Engineering an antibody Fv against a head-tail adaptor protein

A tyrosine on a strand of the head-tail adaptor protein offers a binder both a ring to lean on and a hydroxyl for hydrogen bonding. The site around it takes in neighboring strands and a lysine-bearing loop near the amino terminus.

The target sequence is: MARLKEKHLPHRVDIVRLLGEGGEGELWSDPDTERPAYVEQKSRLVVDRRSTSSTSGQEITSTMFVVLLPTDDVQPRSRVTVFKGTPRERTAEVIDSAWFDYNARTPNHVELYLA

The starting antibody Fv is: VH: QVQLQESGPGLVAPSQSLSITCTVSGFSLASSNINWVRQPPGKGLEWLGMIWFEGGTNYNSALKSRLSISKDNSKSQVFLKMNSLHTDDTARYYCARETYLGMEYWGQGTTVTVSS VL: DIVLTQSPASLSASVGETVTITCRASGNIDDDLAWYQQKQGKSPQLLVYYASYLLDGVPSRFSGSGSGTQYSLKINSLQPDDFGSYYCQHEDYPTTFGGGTKLEIK

This is the structural model for those sequences.
């Protein structure tokens, strides 16, 4: 089954994943740096799937869209740094994520909607 | 909404230079790859070149010596320059925004006629 | 650079027919092939990417297929809106277009 190719993902992002919540608080990954991505400023209403957000379960506006190669799960509240090393650099939380695998309509990839 | 609009000189004499401006809106030029494509009357599409979001360029091998693509992110403009024009450079010139899927968004194009 | 050869150069068909347009690459392009539609007087529109995946909103009567050096676009049950020109493109840098196929109403 085909997947997106790195040559079509011109941007680079850093990802810090929320791995889980335990009795001693939240567990975070080490930074996963310089990941191939397609980054687009794009406004879209999405359901806020962050468990600790004051707007959890409500539709909010996402302003940044990120496409990745297939990767480990990027849960809501994970952090993504875009445009690193430029004046436009920012870090934003993942509001919602979607996996697309073994789908006749798309190659395998991951979509993130950021705050 | 994503928009691209080409603006060019219309009529240009042979041996002169062509300058076309692509003005964009509804997206960040600083994070986007932009392609230039032309189409002679009654003929097919010919890719001319592209500018990467960070400023690098690639060109059609056959035309590379005559082409220059540049941009001004603050003005949301991409520029195509072609030197040493011939009458067979008469074409409709397009700019197109590339997404991870391909050239998904196109301008309406501008016609350039090279004639004395 | 990869050369793309489209066939046929032109084709006449009736509404309701099924047609197939082919695109042959001068070397293996590993499914890096897109298809564009251009209606008379309009800009090109992306239909198919990575050889076989339809852009959102493209009717399912369109299908792309192929691998290696040989690719096809099939249009089932032609509609009036399907007439125009079709171009394949090698999705690489530098990129190239095929010569085009003009699909005309019979």
């Amino acid at each position: 089954m085909a997947r997106l190719k790195e040559k079509h993902l011109p941007h680079r992002v850093d990802i810090v994943r929320l791995l889980g919540e335990g009795g001693e608080g939240e567990l975070w990954s080490d930074p996963d740096t310089e990941r191939p991505a397609y980054v687009e400023q794009k406004s879209r209403l999405v359901v806020d799937r962050r468990s600790t957000s004051s707007t959890s379960g409500q539709e909010i506006t996402s302003t940044m869209f990120v496409v990745l190669l297939p990767t480990d799960d990027v849960q809501p509240r994970s952090r993504v740094t875009v445009f690193k090393g430029t004046p436009r650099e920012r870090t934003a939380e993942v509001i919602d994520s979607a996996w697309f695998d073994y789908n006749a309509r798309t190659p395998n990839h991951v979509e993130l909607y950021l705050a | 909404q994503v928009q691209l609009q080409e603006s060019g000189p219309g009529l240009v004499a042979p041996s002169q230079s062509l300058s076309i401006t692509c003005t964009v809106s509804g997206f960040s030029l600083a994070s986007s790859n932009i392609n230039w494509v032309r189409q002679p009357p009654g003929k097919g599409l010919e890719w001319l070149g592209m500018i990467w979001f960070e400023g690098g360029t690639n060109y059609n091998s056959a035309l590379k010596s005559r082409l220059s693509i540049s941009k001004d992110n603050s003005k949301s403009q991409v520029f195509l320059k072609m030197n040493s024009l011939h009458t067979d450079d008469t074409a409709r010139y397009y700019c197109a925004r590339e997404t991870y899927l391909g050239m998904e968004y196109w301008g309406q194009g501008t016609t350039v006629t090279v004639s004395s | 650079d990869i050369v793309l050869t489209q066939s046929p150069a032109s084709l006449s068909a009736s509404v309701g027919e099924t047609v197939t347009i082919t695109c042959r690459a001068s070397g293996n392009i590993d499914d890096d092939l897109a298809w564009y539609q251009q209606k008379q007087g309009k800009s090109p529109q992306l239909l198919v990417y990575y050889a076989s995946y339809l852009l959102d909103g493209v009717p399912s009567r369109f299908s792309g297929s192929g691998s290696g050096t040989q690719y096809s676009l099939k249009i089932n049950s032609l509609q009036p809106d399907d007439f125009g020109s079709y171009y394949c493109q090698h999705e690489d840098y530098p990129t190239t277009f095929g010569g085009g196929t003009k699909l005309e109403i019979k």

All structures and outcomes here are computed, not measured in a laboratory. Numbering is sequential along each chain. Binder residues carry the prefix VH (heavy) or VL (light), and residues without one belong to the target.

The first mutant combines VH Ala30Tyr and VH Tyr100Leu. The alanine, in CDR-H1, grazes Arg88, while the original tyrosine, in CDR-H3, rests against Leu4, Tyr38 and Val67. The sequence containing both swaps is predicted to bind far more loosely than the start, and no reliable pose emerges. Leucine may cover this nonpolar patch less well than a ring, but either swap could be responsible.

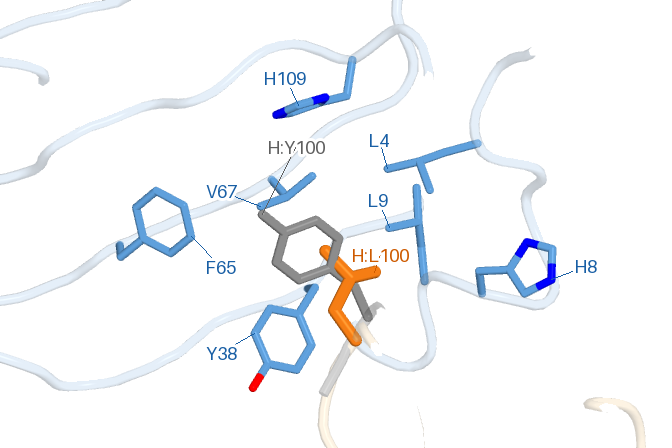
VH Tyr100Leu near target Leu4, Tyr38 and Val67, with the old side chain gray, the new one orange and target residues blue. The close-ups each come from a single predicted structure, whose polar contacts are dashed; only those that persist from model to model count as bonds in the text.

Next, VH Thr99Ile alters a CDR-H3 residue that lies against Tyr38. As I read the prediction, this swap is a large loss for binding. The complex cannot be placed with confidence, so contacts offer no explanation. Both side chains are beta-branched, which suggests that threonine's smaller size or its hydroxyl matters.

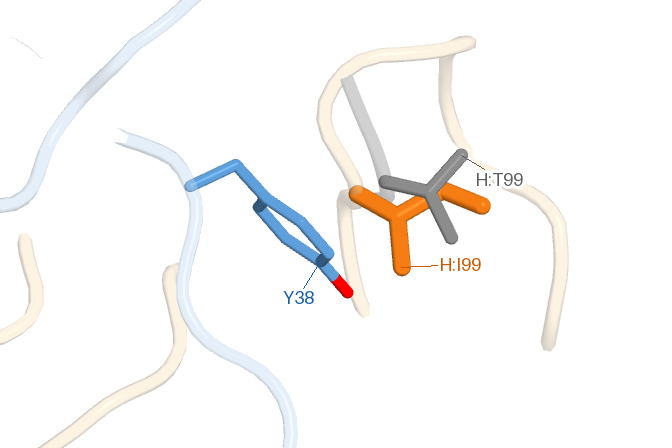
VH Thr99Ile beside target Tyr38.

VH Tyr100Ser comes with VL Glu91Met. The tyrosine covers Leu4, Tyr38 and Val67, and the CDR-L3 glutamate only brushes Lys7 and His8. Predicted binding after these swaps is greatly reduced, and the starting design stays. Again there is no dependable pose. Serine would leave much of the patch uncovered, although its effect cannot be separated from that of the methionine.

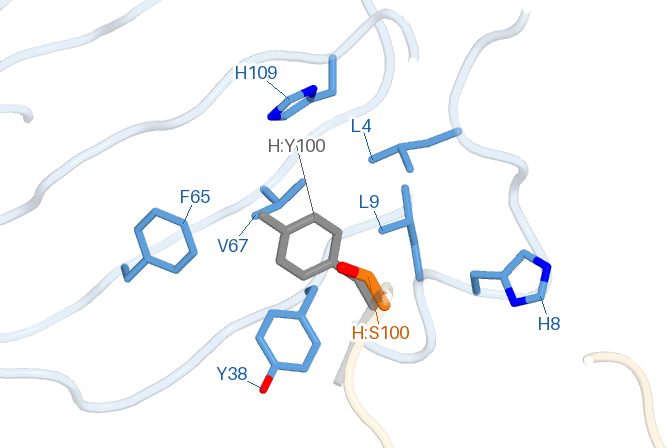
VH Tyr100Ser, laid onto the earlier design's pose, with target Leu4, Tyr38 and Val67.

Now consider VH Ser31Trp with VL Tyr53Phe. The CDR-H1 serine touches Phe83 and makes a backbone hydrogen bond to His11, while the CDR-L2 tyrosine meets Ala2, Arg105, Thr106 and Pro107. Versus the start, this mutant is predicted to be the stronger binder, and it becomes the best design so far. VH Trp31 keeps the serine's contacts and adds packing against His11, whereas VL Phe53 retains only Ala2. The broad indole may bury more surface, but the gain belongs to the pair.

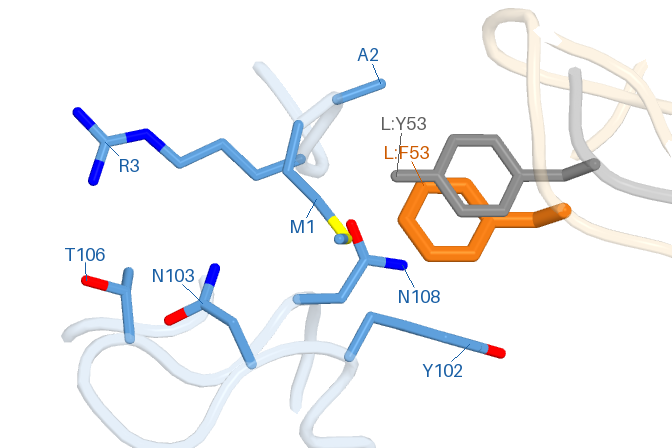
VL Tyr53Phe near target Ala2, Asn103 and Thr106.

VH Phe53Lys replaces a CDR-H2 ring that sits on Pro10 and His11. When binding is computed, the mutant holds the target less strongly than the best design so far and is dropped. Lysine still reaches both residues. A flexible, charged chain is presumably a poorer partner for their rings than a flat aromatic face.

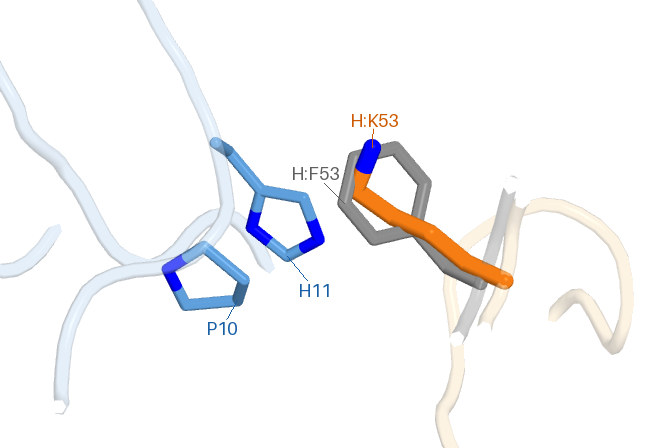
VH Phe53Lys beside target Pro10 and His11.

VH Tyr100Glu, made alone, puts an acid in place of the ring that meets Leu4, Tyr38 and Val67. Swapping in glutamate is expected to leave the Fv a far weaker binder, with no trustworthy pose. Here the loss can be assigned to one position. The likely cost is twofold: aromatic packing disappears, and a carboxylate would have to shed water to enter nonpolar surroundings.

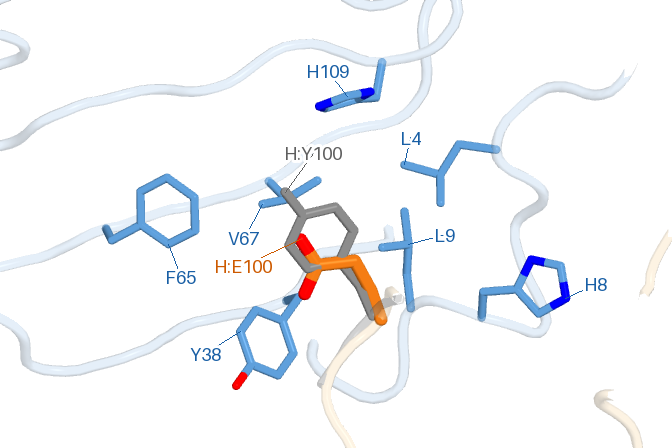
VH Tyr100Glu, laid onto the earlier design's pose, with target Leu4, Tyr38 and Val67.

VL Asp32Trp and VL Asp92Glu change two acids. The first, in CDR-L1, forms salt bridges with Lys5 and Lys7 and a hydrogen bond to His8; the second, in CDR-L3, pairs with Lys7. The sequence carrying these swaps binds much more loosely in the prediction, so both aspartates stay. In a shifted pose, VL Trp32 lies against Arg3, Leu4, Lys5 and His8, VL Glu92 pairs with Lys5, and VL Asp30 loses its bonds to that lysine. New contacts elsewhere, including a salt bridge from VL Asp31 to Arg105, apparently cannot make up for the disrupted charge network.

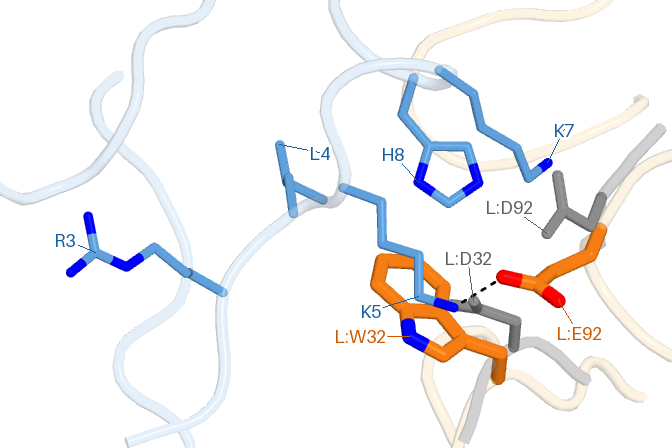
VL Asp32Trp and VL Asp92Glu with target Lys5, Lys7 and His8.

VH Tyr100Phe removes just the hydroxyl from the ring on Leu4, Tyr38 and Val67. I read this swap as a non-event for predicted binding, and tyrosine is retained. Phenylalanine keeps all three contacts, though VH Trp31 loses its packing against His11. The ring, then, seems to do the work without the hydroxyl.

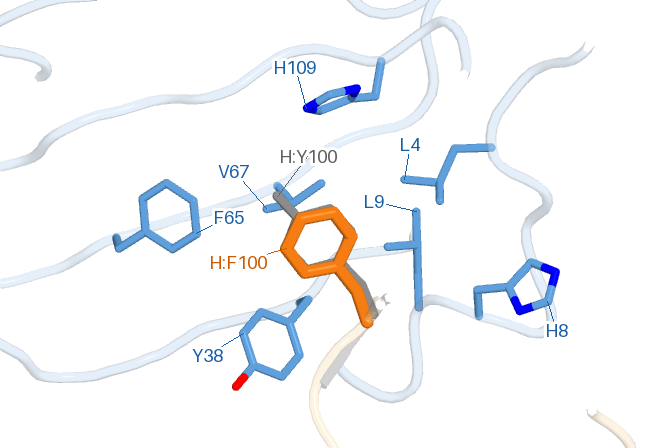
VH Tyr100Phe among target Leu4, Tyr38 and Val67.

Another mutant joins VH Trp31Asp to VH Phe53Tyr. The tryptophan touches His11 and Phe83 and bonds to His11 through its backbone; the phenylalanine covers Pro10 and His11. Computed binding after these swaps is improved, and both are carried forward. VH Asp31 keeps the backbone bond and the Phe83 contact and gains a salt bridge to Arg88, while VH Tyr53 packs as before. Elsewhere, VH Ala30 settles against Arg88, and VL Tyr49 and VL Leu54 engage Arg105. The new charge pair is a plausible cause, though this mutant does not isolate it.

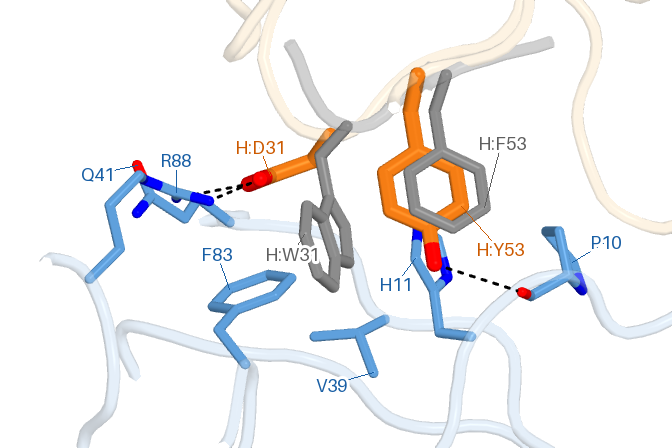
VH Trp31Asp and VH Phe53Tyr with target Pro10, His11, Phe83 and Arg88.

VH Asp31Gly is paired with VL Asp32Ser. The VH aspartate contacts His11, Phe83 and Arg88, and the VL aspartate contacts Lys5, Lys7 and His8. Against the best design so far, this mutant is modelled as much the weaker binder and is set aside. No convincing pose is found. Removing salt bridges from two parts of the site probably explains the loss, in unknown shares.

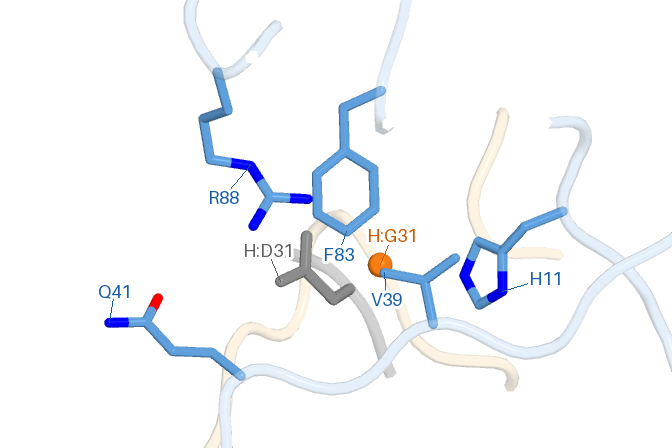
VH Asp31Gly near target His11, Phe83 and Arg88.

VH Tyr53Glu and VL Asp31Pro replace, respectively, the ring on Pro10 and His11 and a CDR-L1 aspartate that touches Ala2 and hydrogen-bonds to its backbone. Assessed by computation, the mutant binds far less strongly than the best design so far. The pose moves: VH Glu53 keeps only Pro10, and VL Pro31 meets Pro107. Some contacts form elsewhere, but VH Arg97 loses its salt bridge to Glu40 and VL Asp30 its backbone bond to Lys5. Either the missing ring or proline's constraint on the loop could drive the rearrangement.

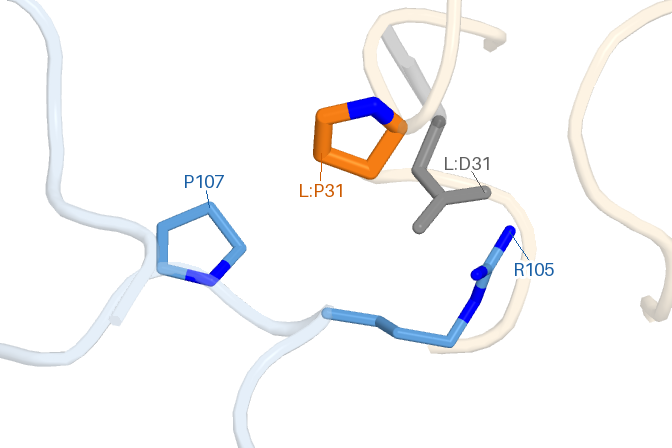
VL Asp31Pro, with the old binder laid onto the new pose, near target Arg105 and Pro107.

The single swap VH Asp31Trp returns tryptophan to the position where aspartate meets His11, Phe83 and Arg88. Swapping it in is predicted to leave a weaker binder, so aspartate remains. The indole contacts His11, Phe83 and Thr86, and the backbone bond survives, but the salt bridge goes, as does the contact of VH Ala30 with Arg88. In this background, pairing with the arginine appears to be worth more than extra packing.

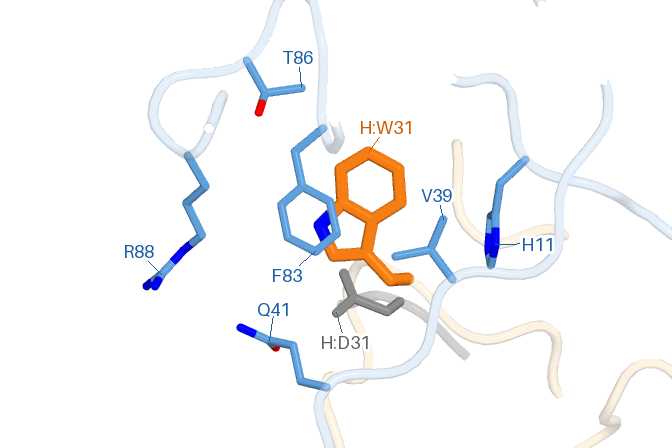
VH Asp31Trp with target His11, Phe83, Thr86 and Arg88.

VL Glu91Trp changes a CDR-L3 residue that has no consistent contact with the target. The sequence containing this swap is predicted to bind more tightly and becomes the best design so far. VL Trp91 lies against His8 and makes a backbone hydrogen bond to it. Nearby, VL Asp32 and VL Tyr50 gain contacts with Lys5, although a few others lapse, including the bond from VL Asp32 to His8. The indole probably helps by giving the histidine a broad surface where glutamate offered little.

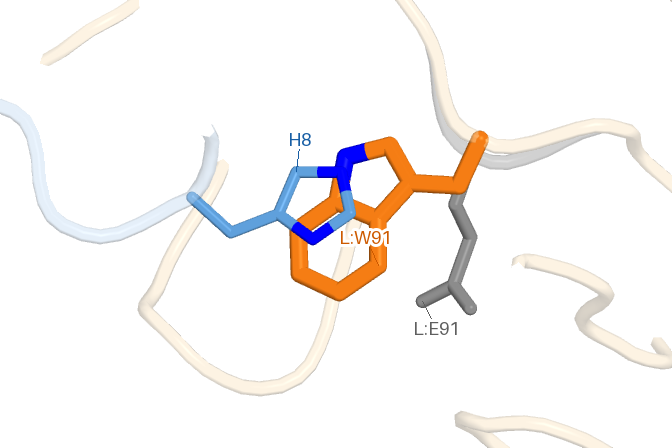
VL Glu91Trp beside target His8.

VH Tyr100Trp enlarges the ring that covers Leu4, Tyr38 and Val67. As I see it, predicted binding neither gains nor loses, and tyrosine stays. Tryptophan holds the same three residues and also reaches His109, while several VL contacts come and go. The patch seems to accept a larger aromatic group without rewarding it.

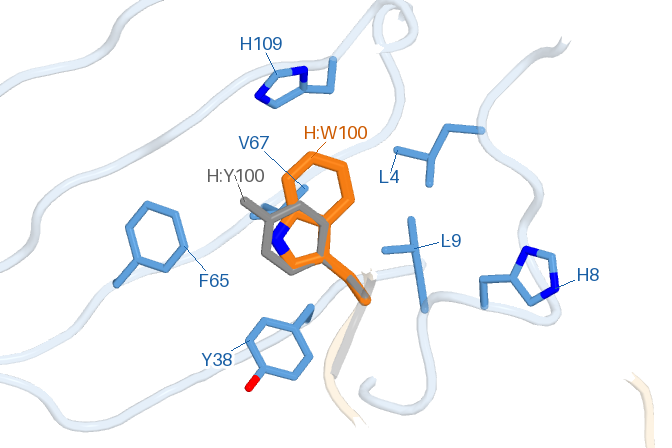
VH Tyr100Trp among target Leu4, Tyr38, Val67 and His109.

VH Asp31Trp and VH Tyr100Trp are then made together. The aspartate now bonds to Gln41 as well as meeting His11, Phe83 and Arg88, and the tyrosine occupies its usual patch. Modelled binding after both swaps is about unchanged, and neither is adopted. VH Trp31 touches His11, Phe83 and Thr86, and VH Trp100 adds His109. Losing the Arg88 salt bridge has no evident cost this time. VH Trp100 or the inherited VL Trp91 may compensate, but the contacts do not settle the matter.

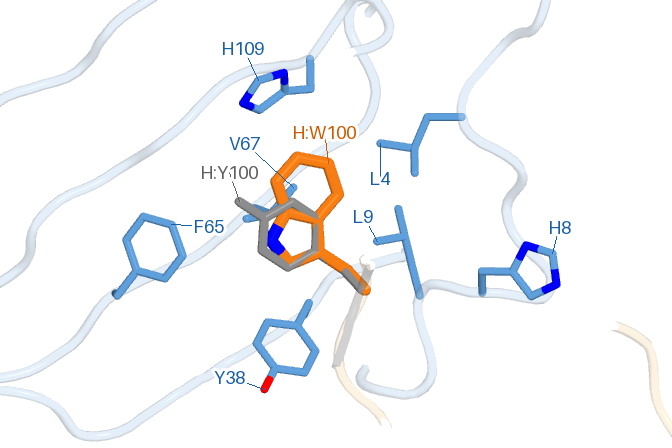
VH Tyr100Trp in the double mutant, with target Leu4, Tyr38, Val67 and His109.

VH Tyr53Phe accompanies VH Tyr100Lys. One tyrosine rests on Pro10 and His11, the other on Leu4, Tyr38 and Val67. Versus the best design so far, this mutant is predicted to be a far weaker binder. VH Phe53 keeps both its contacts, whereas VH Lys100 reaches Tyr38 and Val67 but misses Leu4. Suspicion falls on the lysine, which brings a charge to the patch and lacks a ring.

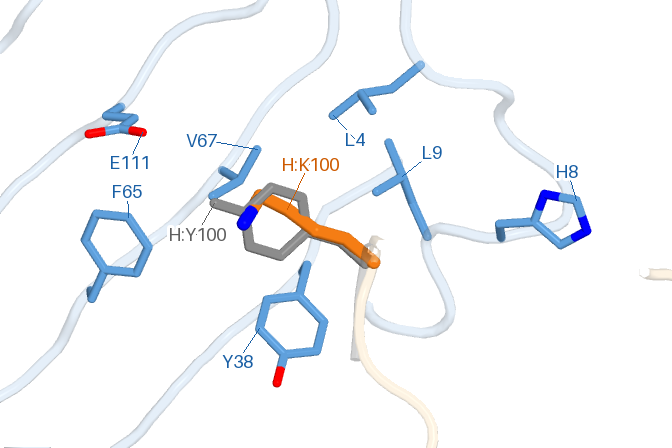
VH Tyr100Lys near target Leu4, Tyr38, Val67 and Glu111.

VH Tyr53Phe alone takes the hydroxyl from the ring on Pro10 and His11. In the computed assessment, this mutant binds about as strongly as the best design so far, which is kept. Both contacts persist, so the hydroxyl appears dispensable. This points to VH Tyr100Lys as the cause of the preceding loss.

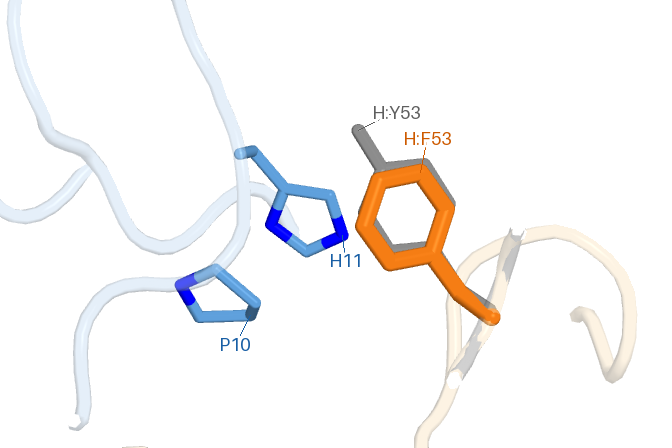
VH Tyr53Phe beside target Pro10 and His11.

The best design overall differs from the start by VH Ser31Asp, VH Phe53Tyr, VL Tyr53Phe and VL Glu91Trp. It is predicted to bind far better, with a confidently modelled interface.

Its sequence is: VH: QVQLQESGPGLVAPSQSLSITCTVSGFSLADSNINWVRQPPGKGLEWLGMIWYEGGTNYNSALKSRLSISKDNSKSQVFLKMNSLHTDDTARYYCARETYLGMEYWGQGTTVTVSS VL: DIVLTQSPASLSASVGETVTITCRASGNIDDDLAWYQQKQGKSPQLLVYYASFLLDGVPSRFSGSGSGTQYSLKINSLQPDDFGSYYCQHWDYPTTFGGGTKLEIK

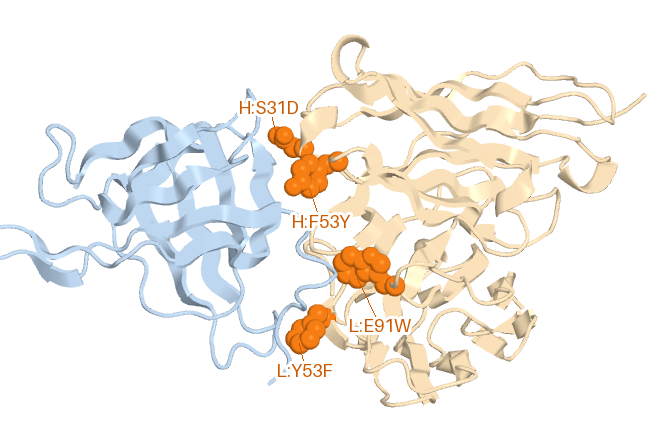
The final complex, with the target pale blue, the binder pale orange and side chains that differ from the start as orange spheres.

The predictions favor aromatic side chains at three places. VH position 100 takes tyrosine, phenylalanine or tryptophan against Leu4, Tyr38 and Val67. VH position 53 takes phenylalanine or tyrosine over Pro10 and His11, and VL position 91 benefits from tryptophan at His8. Supporting these, VL Tyr49, VL Tyr50 and VL Phe53 gather around Pro107, though none is tested alone.

They also favor matched charges: VL Asp32 and VL Asp92 facing the loop that bears Lys5 and Lys7, and VH Asp31 facing Arg88, although its advantage over tryptophan depends on the background. VH Arg97, never varied, pairs with Glu40, and VH position 99 does better with threonine than isoleucine beside Tyr38. The changes to avoid, by these predictions, are replacing the rings at VH positions 53 and 100 with charged or other nonaromatic side chains and disturbing the acids that hold the target's lysines.